# Swapping side chains on an antibody Fv against a DUF995 protein

The target was a DUF995 domain-containing protein from Pseudoruegeria.

Target sequence: MKAILAAVLALAPATGFAAEWKTLGENEILAVLAGASVEYIAARQEFLSSGDTIWDTGEKQLGHWTVNGGKYCSQWPPSSEITCYTVEQMVEDESRIRFTDPQGKVSNGRITGRK

Starting Fv, with VH and VL each numbered sequentially: VH: EVQLVESGGGLIQPGGSLRLSCVVSGFTDDLYLDSWIRQAPGKGLEWVSVILIGGRTNYADSVKGRFTISRDSSQNTLYLQMNSLRAEDTAVYYCARFSEDSSAWGQGTLVTVSS VL: DIQMTQSPSPLSASVGDRVTITCQASQDDALLYNWYQQKPGKAPKLLIHDTSNLQAGVPSRFSGSGSGTDFTFTISSLQPEDIATYYCQQLRYRPLTFGGGTKVEIK

Here is the predicted structure of the unmutated complex.
Amino acid sequence: MKAILAAVLALAPATGFAAEWKTLGENEILAVLAGASVEYIAARQEFLSSGDTIWDTGEKQLGHWTVNGGKYCSQWPPSSEITCYTVEQMVEDESRIRFTDPQGKVSNGRITGRK
Amino acid sequence: EVQLVESGGGLIQPGGSLRLSCVVSGFTDDLYLDSWIRQAPGKGLEWVSVILIGGRTNYADSVKGRFTISRDSSQNTLYLQMNSLRAEDTAVYYCARFSEDSSAWGQGTLVTVSS
Amino acid sequence: DIQMTQSPSPLSASVGDRVTITCQASQDDALLYNWYQQKPGKAPKLLIHDTSNLQAGVPSRFSGSGSGTDFTFTISSLQPEDIATYYCQQLRYRPLTFGGGTKVEIK
Repeated sequence: MKAILAAVLALAPATGFAAEWKTLGENEILAVLAGASVEYIAARQEFLSSGDTIWDTGEKQLGHWTVNGGKYCSQWPPSSEITCYTVEQMVEDESRIRFTDPQGKVSNGRITGRK
Repeated sequence: EVQLVESGGGLIQPGGSLRLSCVVSGFTDDLYLDSWIRQAPGKGLEWVSVILIGGRTNYADSVKGRFTISRDSSQNTLYLQMNSLRAEDTAVYYCARFSEDSSAWGQGTLVTVSS
Repeated sequence: DIQMTQSPSPLSASVGDRVTITCQASQDDALLYNWYQQKPGKAPKLLIHDTSNLQAGVPSRFSGSGSGTDFTFTISSLQPEDIATYYCQQLRYRPLTFGGGTKVEIK
């Protein structure tokens, strides 16, 4: 279903519109994330093409990322745990992405730059 | 569920100093930022300051250089140090925690700056 | 900083009326847009997060929509308990900002 938020000329329509999201495959995740800077509610993340990633909440953390099984996966030392996320991108605004963890928790991000 | 309780409000003369406290109880298993927001009598909500999980801070221009937001080492108490107070700083001060899909607010504490 | 321009302010309507409040952001640079209800003497209560997502327990007569810089909050059929001031908010980790507020009254 395509639900696009649209400007309407009619007085105050009764309906809300929902954004349309597409699930990214492995190659798409790599193309979107490699070299990207992404902002979240209380953090910024840089995805380096080297496979490094920097998480910045006011204090920077260095982690490692890859794409595996159609998902974005990351590891944050000193933990050895690898967590993998489904990645979606908004159809009408490609700067908007979201990650869903194995428990179903969604994190929204906005791509703010690319190197 | 997160609960926030402000304290430390009161009557102070212009040029004085006051420290507000906000005790946070409950656990946030999500990315968040903490904030002080004020509301002058009969007026709207005005953002004052934020602090991120990693400690990065930011301030409204009207308070920059006079107010300092901080947390204790346990991360359970939020502070607002207010120096060089002015009459226009008179307001109810709320502390709040914002996550992507929620917000929690304290009850507010009144600060009155008057000769 | 992103400025949020909210209208109308104030607003009078009858019980059962459809109420519409709009917000315009000065730039399309926020992460999220939220809507709050505030009753006298109380802290604001989050009704809608991220433009259109109703908080749990919020009646379905409340809705939100918008994109880019233009956002709309709607009460489909105003009830007496909906008398309050409503605020839009943009949220990002740099500064966050609120609209000026819309006081909704029953006429």

All structures and binding outcomes here were computed predictions, and none was measured.

## 1. VH Y32->M/VH E100->K

The predicted outcome of VH Y32->M/VH E100->K for target engagement was a large loss. VH E100 had rested against target S107 and N108, hydrogen-bonding to the latter's side chain and backbone, while VH Y32 only grazed target A42. The candidate could not be placed reliably. Lysine cannot accept hydrogen bonds as glutamate does, making it the likelier culprit, though neither swap was tested alone.

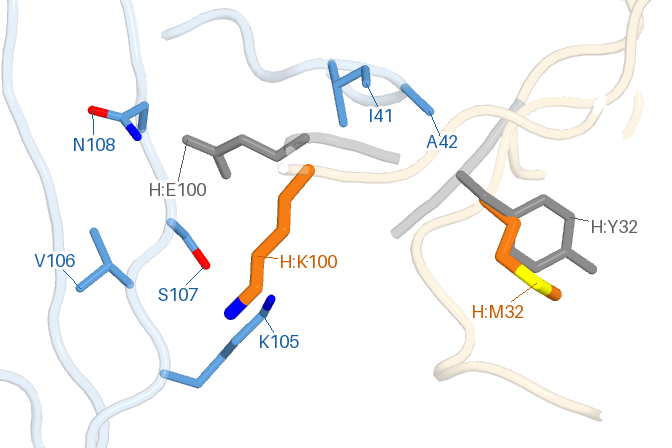
VH Y32->M/VH E100->K laid onto the baseline pose near target I41, A42 and K105 to N108, with old side chains gray, new ones orange and target residues blue. These views use one predicted model apiece and draw its polar contacts as dashes; the description keeps to bonds found in a majority of the models.

## 2. VH D30->Q/VH L52->Y

With VH D30->Q/VH L52->Y, predicted binding moved in neither direction, and the baseline stayed. Glutamine gave up VH D30's salt bridge to target K105 but still leaned on that lysine. Tyrosine met target A42 as leucine had, and VL S65 picked up target G16. The salt bridge seemed dispensable, unless the other changes compensated.

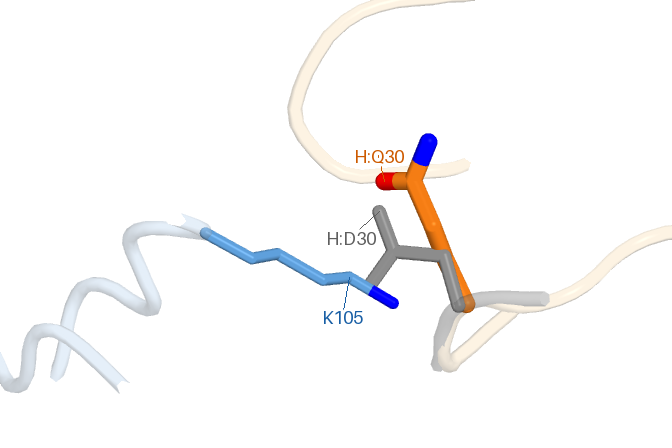
VH D30->Q beside target K105.

## 3. VH D101->L/VL D50->S

The modelled consequence of VH D101->L/VL D50->S for complex formation was a severe loss. No dependable pose emerged, although VH D101 had made no steady contact and VL D50 had only brushed target N108. Those contacts did not explain the drop.

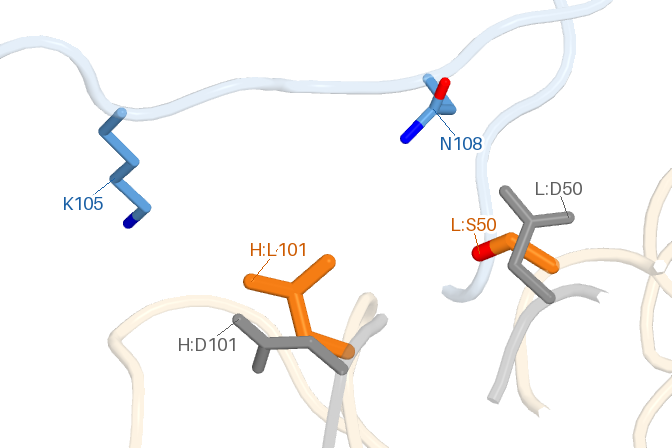
VH D101->L/VL D50->S with target K105 and N108.

## 4. VH G55->R/VL L31->Y

VH G55->R/VL L31->Y resulted in poorer predicted engagement. Tyrosine kept VL L31's contacts with target Y40, I41 and R96, and traded G109 for N108, hydrogen-bonding to its backbone. Arginine merely skimmed target T57, as glycine had, and E59. Either larger side chain may have fitted badly, and an added hydrogen bond did not guarantee a gain.

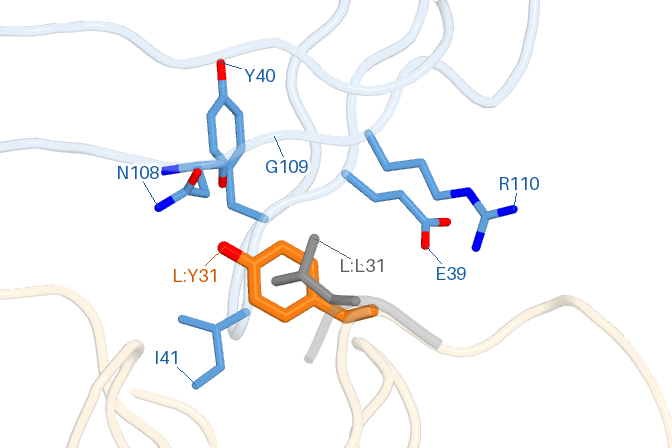
VL L31->Y among target E39 to I41 and N108 to R110.

## 5. VL D29->V/VL L32->F

Predicted binding went sharply downward with VL D29->V/VL L32->F. VL D29 had made only glancing contact with target R110, as had VL L32 with target I41, and the candidate found no reliable placement. The swaps may have distorted CDR-L1, whose neighboring residues held the target.

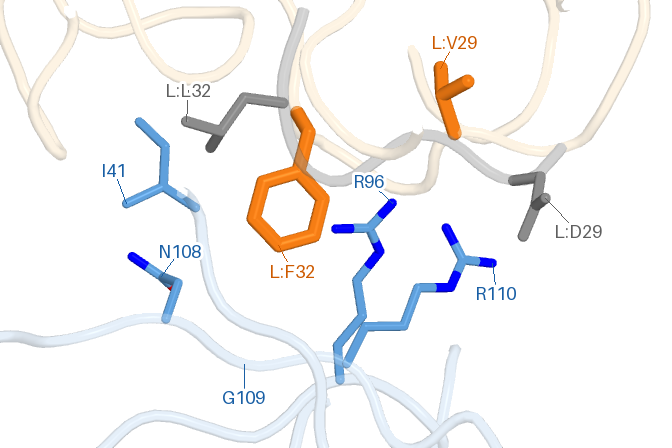
VL D29->V/VL L32->F laid onto the baseline pose near target I41, R96 and N108 to R110.

## 6. VH S99->F/VH D101->N

VH S99->F/VH D101->N made no real difference to modelled complex formation and was not kept. Phenylalanine, like serine, scarcely reached target I41, and asparagine, like aspartate, had no steady partner. A negative charge at VH 101 therefore appeared unnecessary.

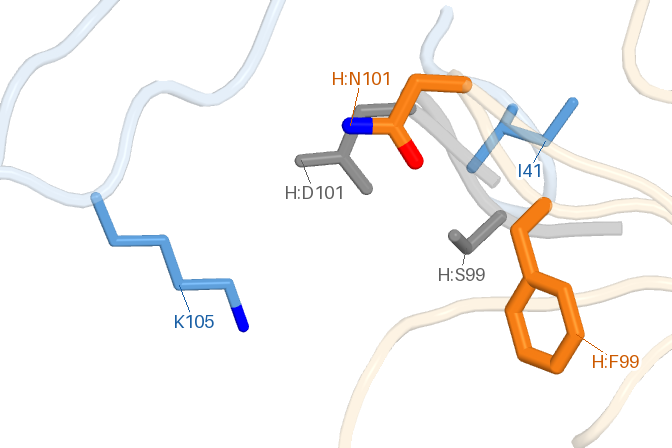
VH S99->F/VH D101->N with target I41 and K105.

## 7. VH E100->D/VL R92->G

The outcome of VH E100->D/VL R92->G for predicted engagement was a large improvement, and this candidate became the baseline. The shorter aspartate kept the hydrogen bonds to target N108 while giving up glutamate's packing against S107 and N108. VL 92 had no steady contact before or after.

Elsewhere, VH D29 gained a salt bridge to target K105, VL D28 and A30 lost their bonds to target R110, and VL D28's backbone bonded to target R96. A shorter acid may have seated better, or removing arginine may have eased the approach to these basic residues. The credit could not be divided.

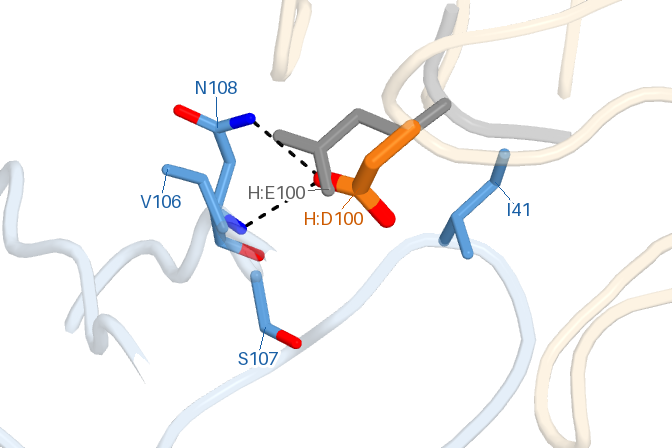
VH E100->D with target I41, V106, S107 and N108.

## 8. VH S99->P/VL L91->F

VH S99->P/VL L91->F sent predicted binding steeply down. VL L91 had sat against target I41, which VH S99 also grazed, and the candidate had no trustworthy pose. Phenylalanine may have crowded that isoleucine, or proline may have bent CDR-H3 beside VH D100.

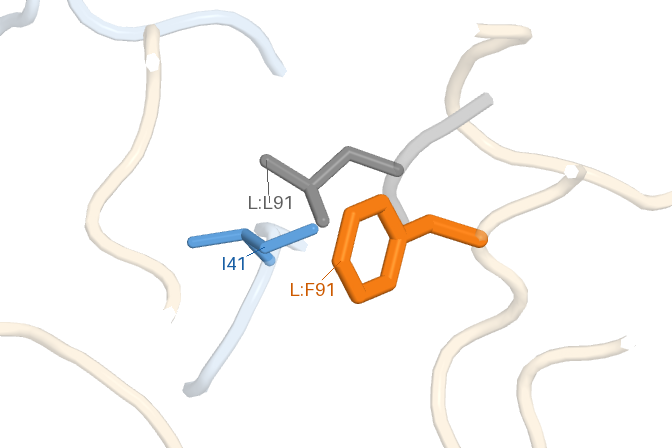
VL L91->F beside target I41.

## 9. VH L31->W/VH L52->Y

For modelled complex formation, VH L31->W/VH L52->Y brought a loss. VH L31 had covered a hydrophobic patch of target I41, A42 and W55, but tryptophan missed I41. Tyrosine left target A42 and only brushed I41, while CDR-L1's bonds to the target arginines rearranged. Since VH L52->Y had seemed tolerable in candidate 2, on an earlier baseline, tryptophan's bulk was the stronger suspect.

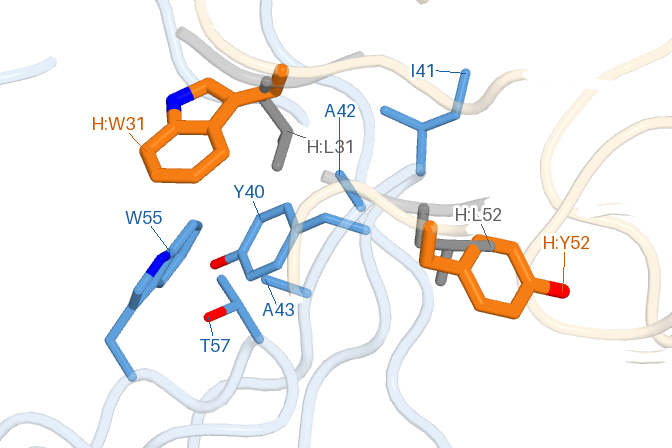
VH L31->W/VH L52->Y among target Y40 to A43, W55 and T57.

## 10. VL D29->K/VL L31->I

VL D29->K/VL L31->I improved predicted engagement, and both swaps entered the baseline. Isoleucine retained target Y40, I41 and N108, exchanged G109 for E39, and made a backbone hydrogen bond to R96. Lysine largely let go of target R110, which VL D29 had held, but VL D28 and A30 recovered their bonds to it. Either swap may have settled CDR-L1 more favorably against these strands.

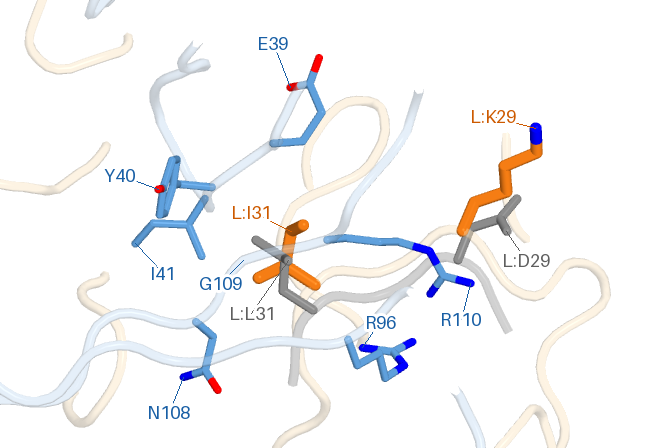
VL D29->K/VL L31->I among target E39 to I41, R96 and N108 to R110.

## 11. VH G55->Y/VL D28->Q

The direction of predicted binding after VH G55->Y/VL D28->Q was downward. VL D28 had formed salt bridges to target R96 and R110, despite lying near the like-charged D93. Glutamine hydrogen-bonded to D93 but lost both arginines. VL A30's bond to target R96 and VL L32's contact with target I41 also went. Tyrosine only skimmed target T57 and E59, so the visible damage lay in CDR-L1, though losing glycine may also have mattered.

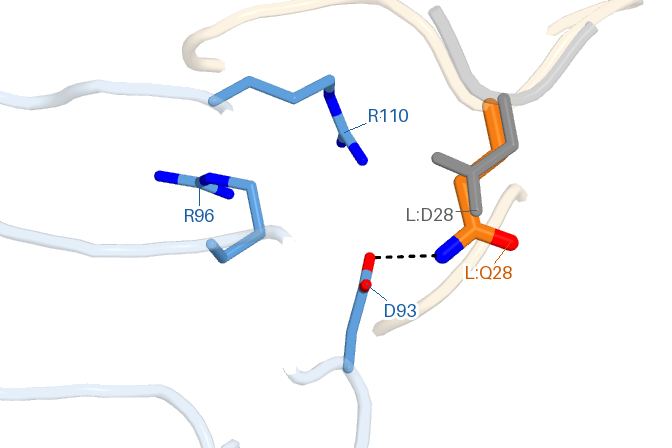
VL D28->Q with target D93, R96 and R110.

## 12. VH D100->W

The consequence of VH D100->W for modelled complex formation was a large loss. Tryptophan lay against target I41 and N108 but lacked aspartate's hydrogen bonds to N108. VH L31 also lost target A42, and VL D28 its salt bridge to target R96. This lone swap suggested that hydrophobic bulk could not replace a compact hydrogen-bond acceptor here.

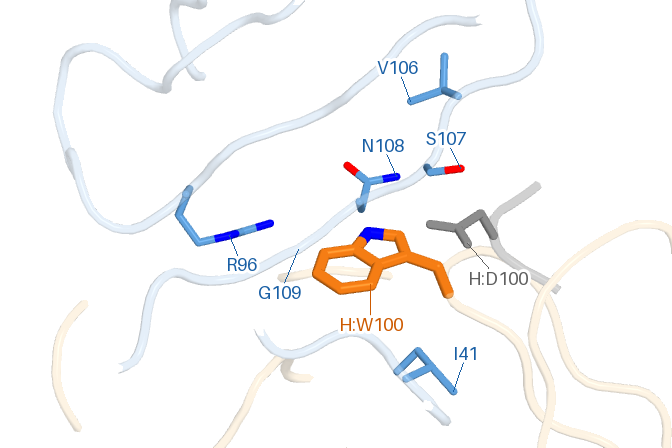
VH D100->W among target I41, R96 and V106 to G109.

## 13. VH I53->P

The outcome of VH I53->P was better predicted engagement, and the swap joined the baseline. Proline touched target T57 as isoleucine had, and the gains came from its neighbors. VH L52 reached T57, VH G54 added a backbone hydrogen bond to it, and VH R56 met target G58. Proline restricts the backbone, so it plausibly held CDR-H2 in a shape matching this target loop.

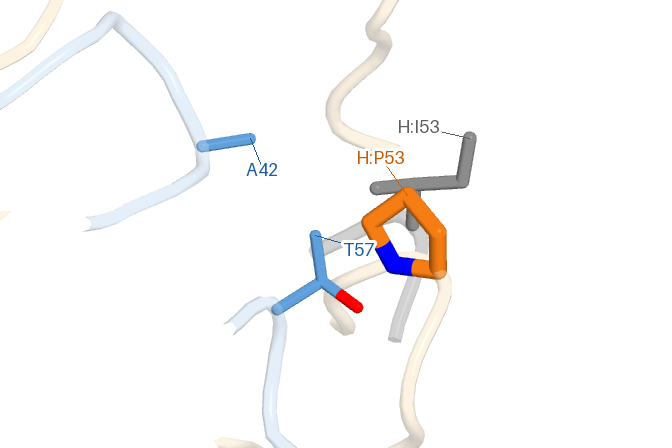
VH I53->P with target A42 and T57.

## 14. VL D28->N

Predicted binding held about level with VL D28->N, so the baseline kept aspartate. Asparagine lost the salt bridges but hydrogen-bonded to target D93 and R110 and preserved the backbone bond to R110, which glutamine had dropped. VL A30 again lost target R96. Relief from repulsion by target D93 may have offset these losses.

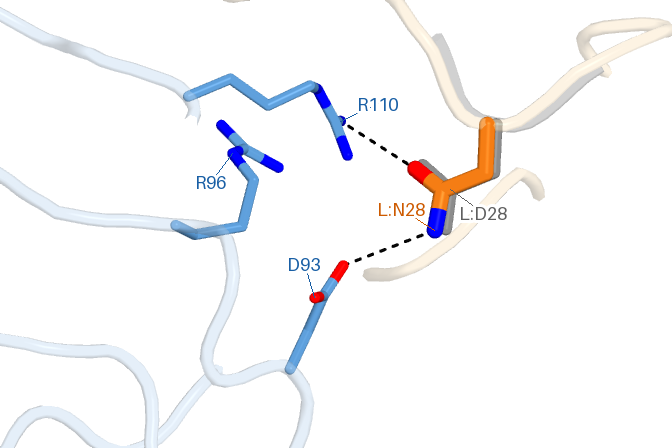
VL D28->N with target D93, R96 and R110.

## 15. VH G54->Y/VL D50->Q

VH G54->Y/VL D50->Q meant a loss for modelled complex formation. Tyrosine rested on target T57 and E59, but glycine's backbone hydrogen bonds to T57 vanished, as did VH P53's contact there. Glutamine preserved VL D50's hydrogen bond to target N108, which pointed to the glycine swap as the likelier cause.

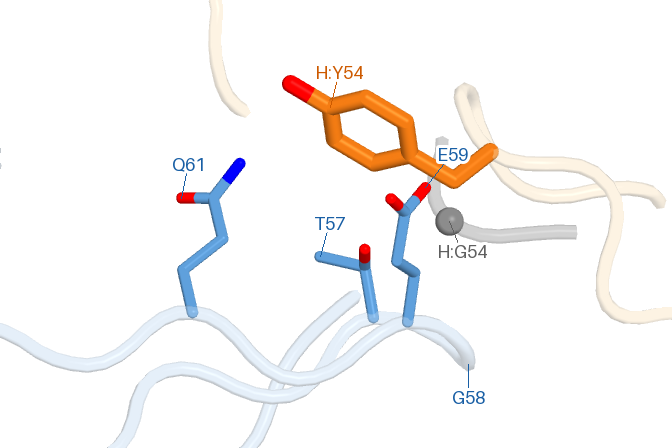
VH G54->Y with target T57, G58, E59 and Q61.

## 16. VH G54->L/VL A30->Q

The result of VH G54->L/VL A30->Q for predicted engagement was a heavy loss. Leucine touched target T57 without glycine's hydrogen bonds, and the pose shifted. VH L52 and P53 lost T57, and VH L33 lost target A42. Glutamine kept VL A30's backbone bonds to target R96 and R110, again suggesting, without proving, that VH 54 needed glycine.

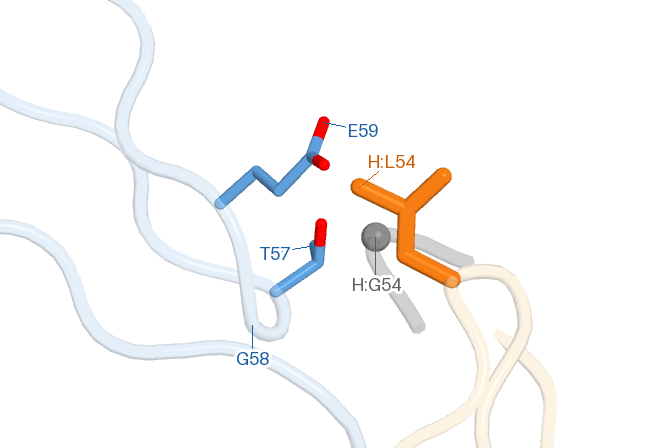
VH G54->L with target T57, G58 and E59.

## The final design and what the target favored

The best design was candidate 13, predicted to bind far better than the start. It carried VH I53->P/VH E100->D/VL D29->K/VL L31->I/VL R92->G.

Final sequence: VH: EVQLVESGGGLIQPGGSLRLSCVVSGFTDDLYLDSWIRQAPGKGLEWVSVILPGGRTNYADSVKGRFTISRDSSQNTLYLQMNSLRAEDTAVYYCARFSDDSSAWGQGTLVTVSS VL: DIQMTQSPSPLSASVGDRVTITCQASQDKAILYNWYQQKPGKAPKLLIHDTSNLQAGVPSRFSGSGSGTDFTFTISSLQPEDIATYYCQQLGYRPLTFGGGTKVEIK

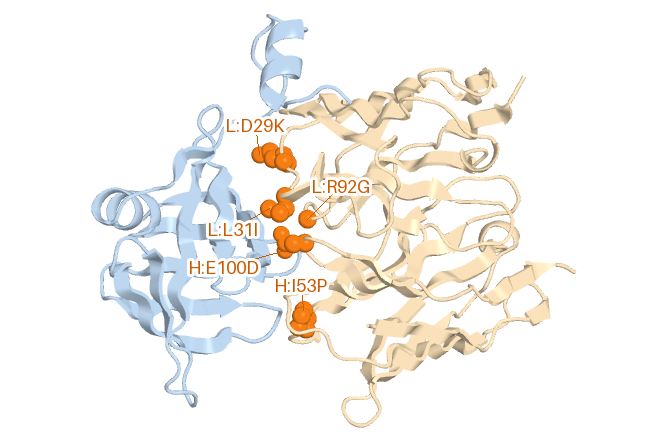
The whole final complex, with the target pale blue, the binder pale orange and side chains that differ from the start as orange spheres.

The predictions favored medium-sized aliphatic side chains around target Y40 to A43, supplied by VH L31, L33 and L52 and VL I31, L32 and L91. They also favored a short acid at VH 100 for target N108, and proline followed by glycine at VH 53 and 54 for target T57.

Complementary charges completed the modelled interface: VH D29 and D30 faced target K105, VH R56 faced target D56, and VL D28 faced target R96 and R110. Neutral amides that kept contact seemed acceptable, namely glutamine at VH 30 and asparagine at VL 28.

The clearest swap to avoid was tryptophan at VH 100. Less certainly, because the swaps came in pairs, the predictions argued against lysine there, against bulky replacements for VH G54 or G55, and against aromatic rings at VH 31 or VL 31, 32 and 91.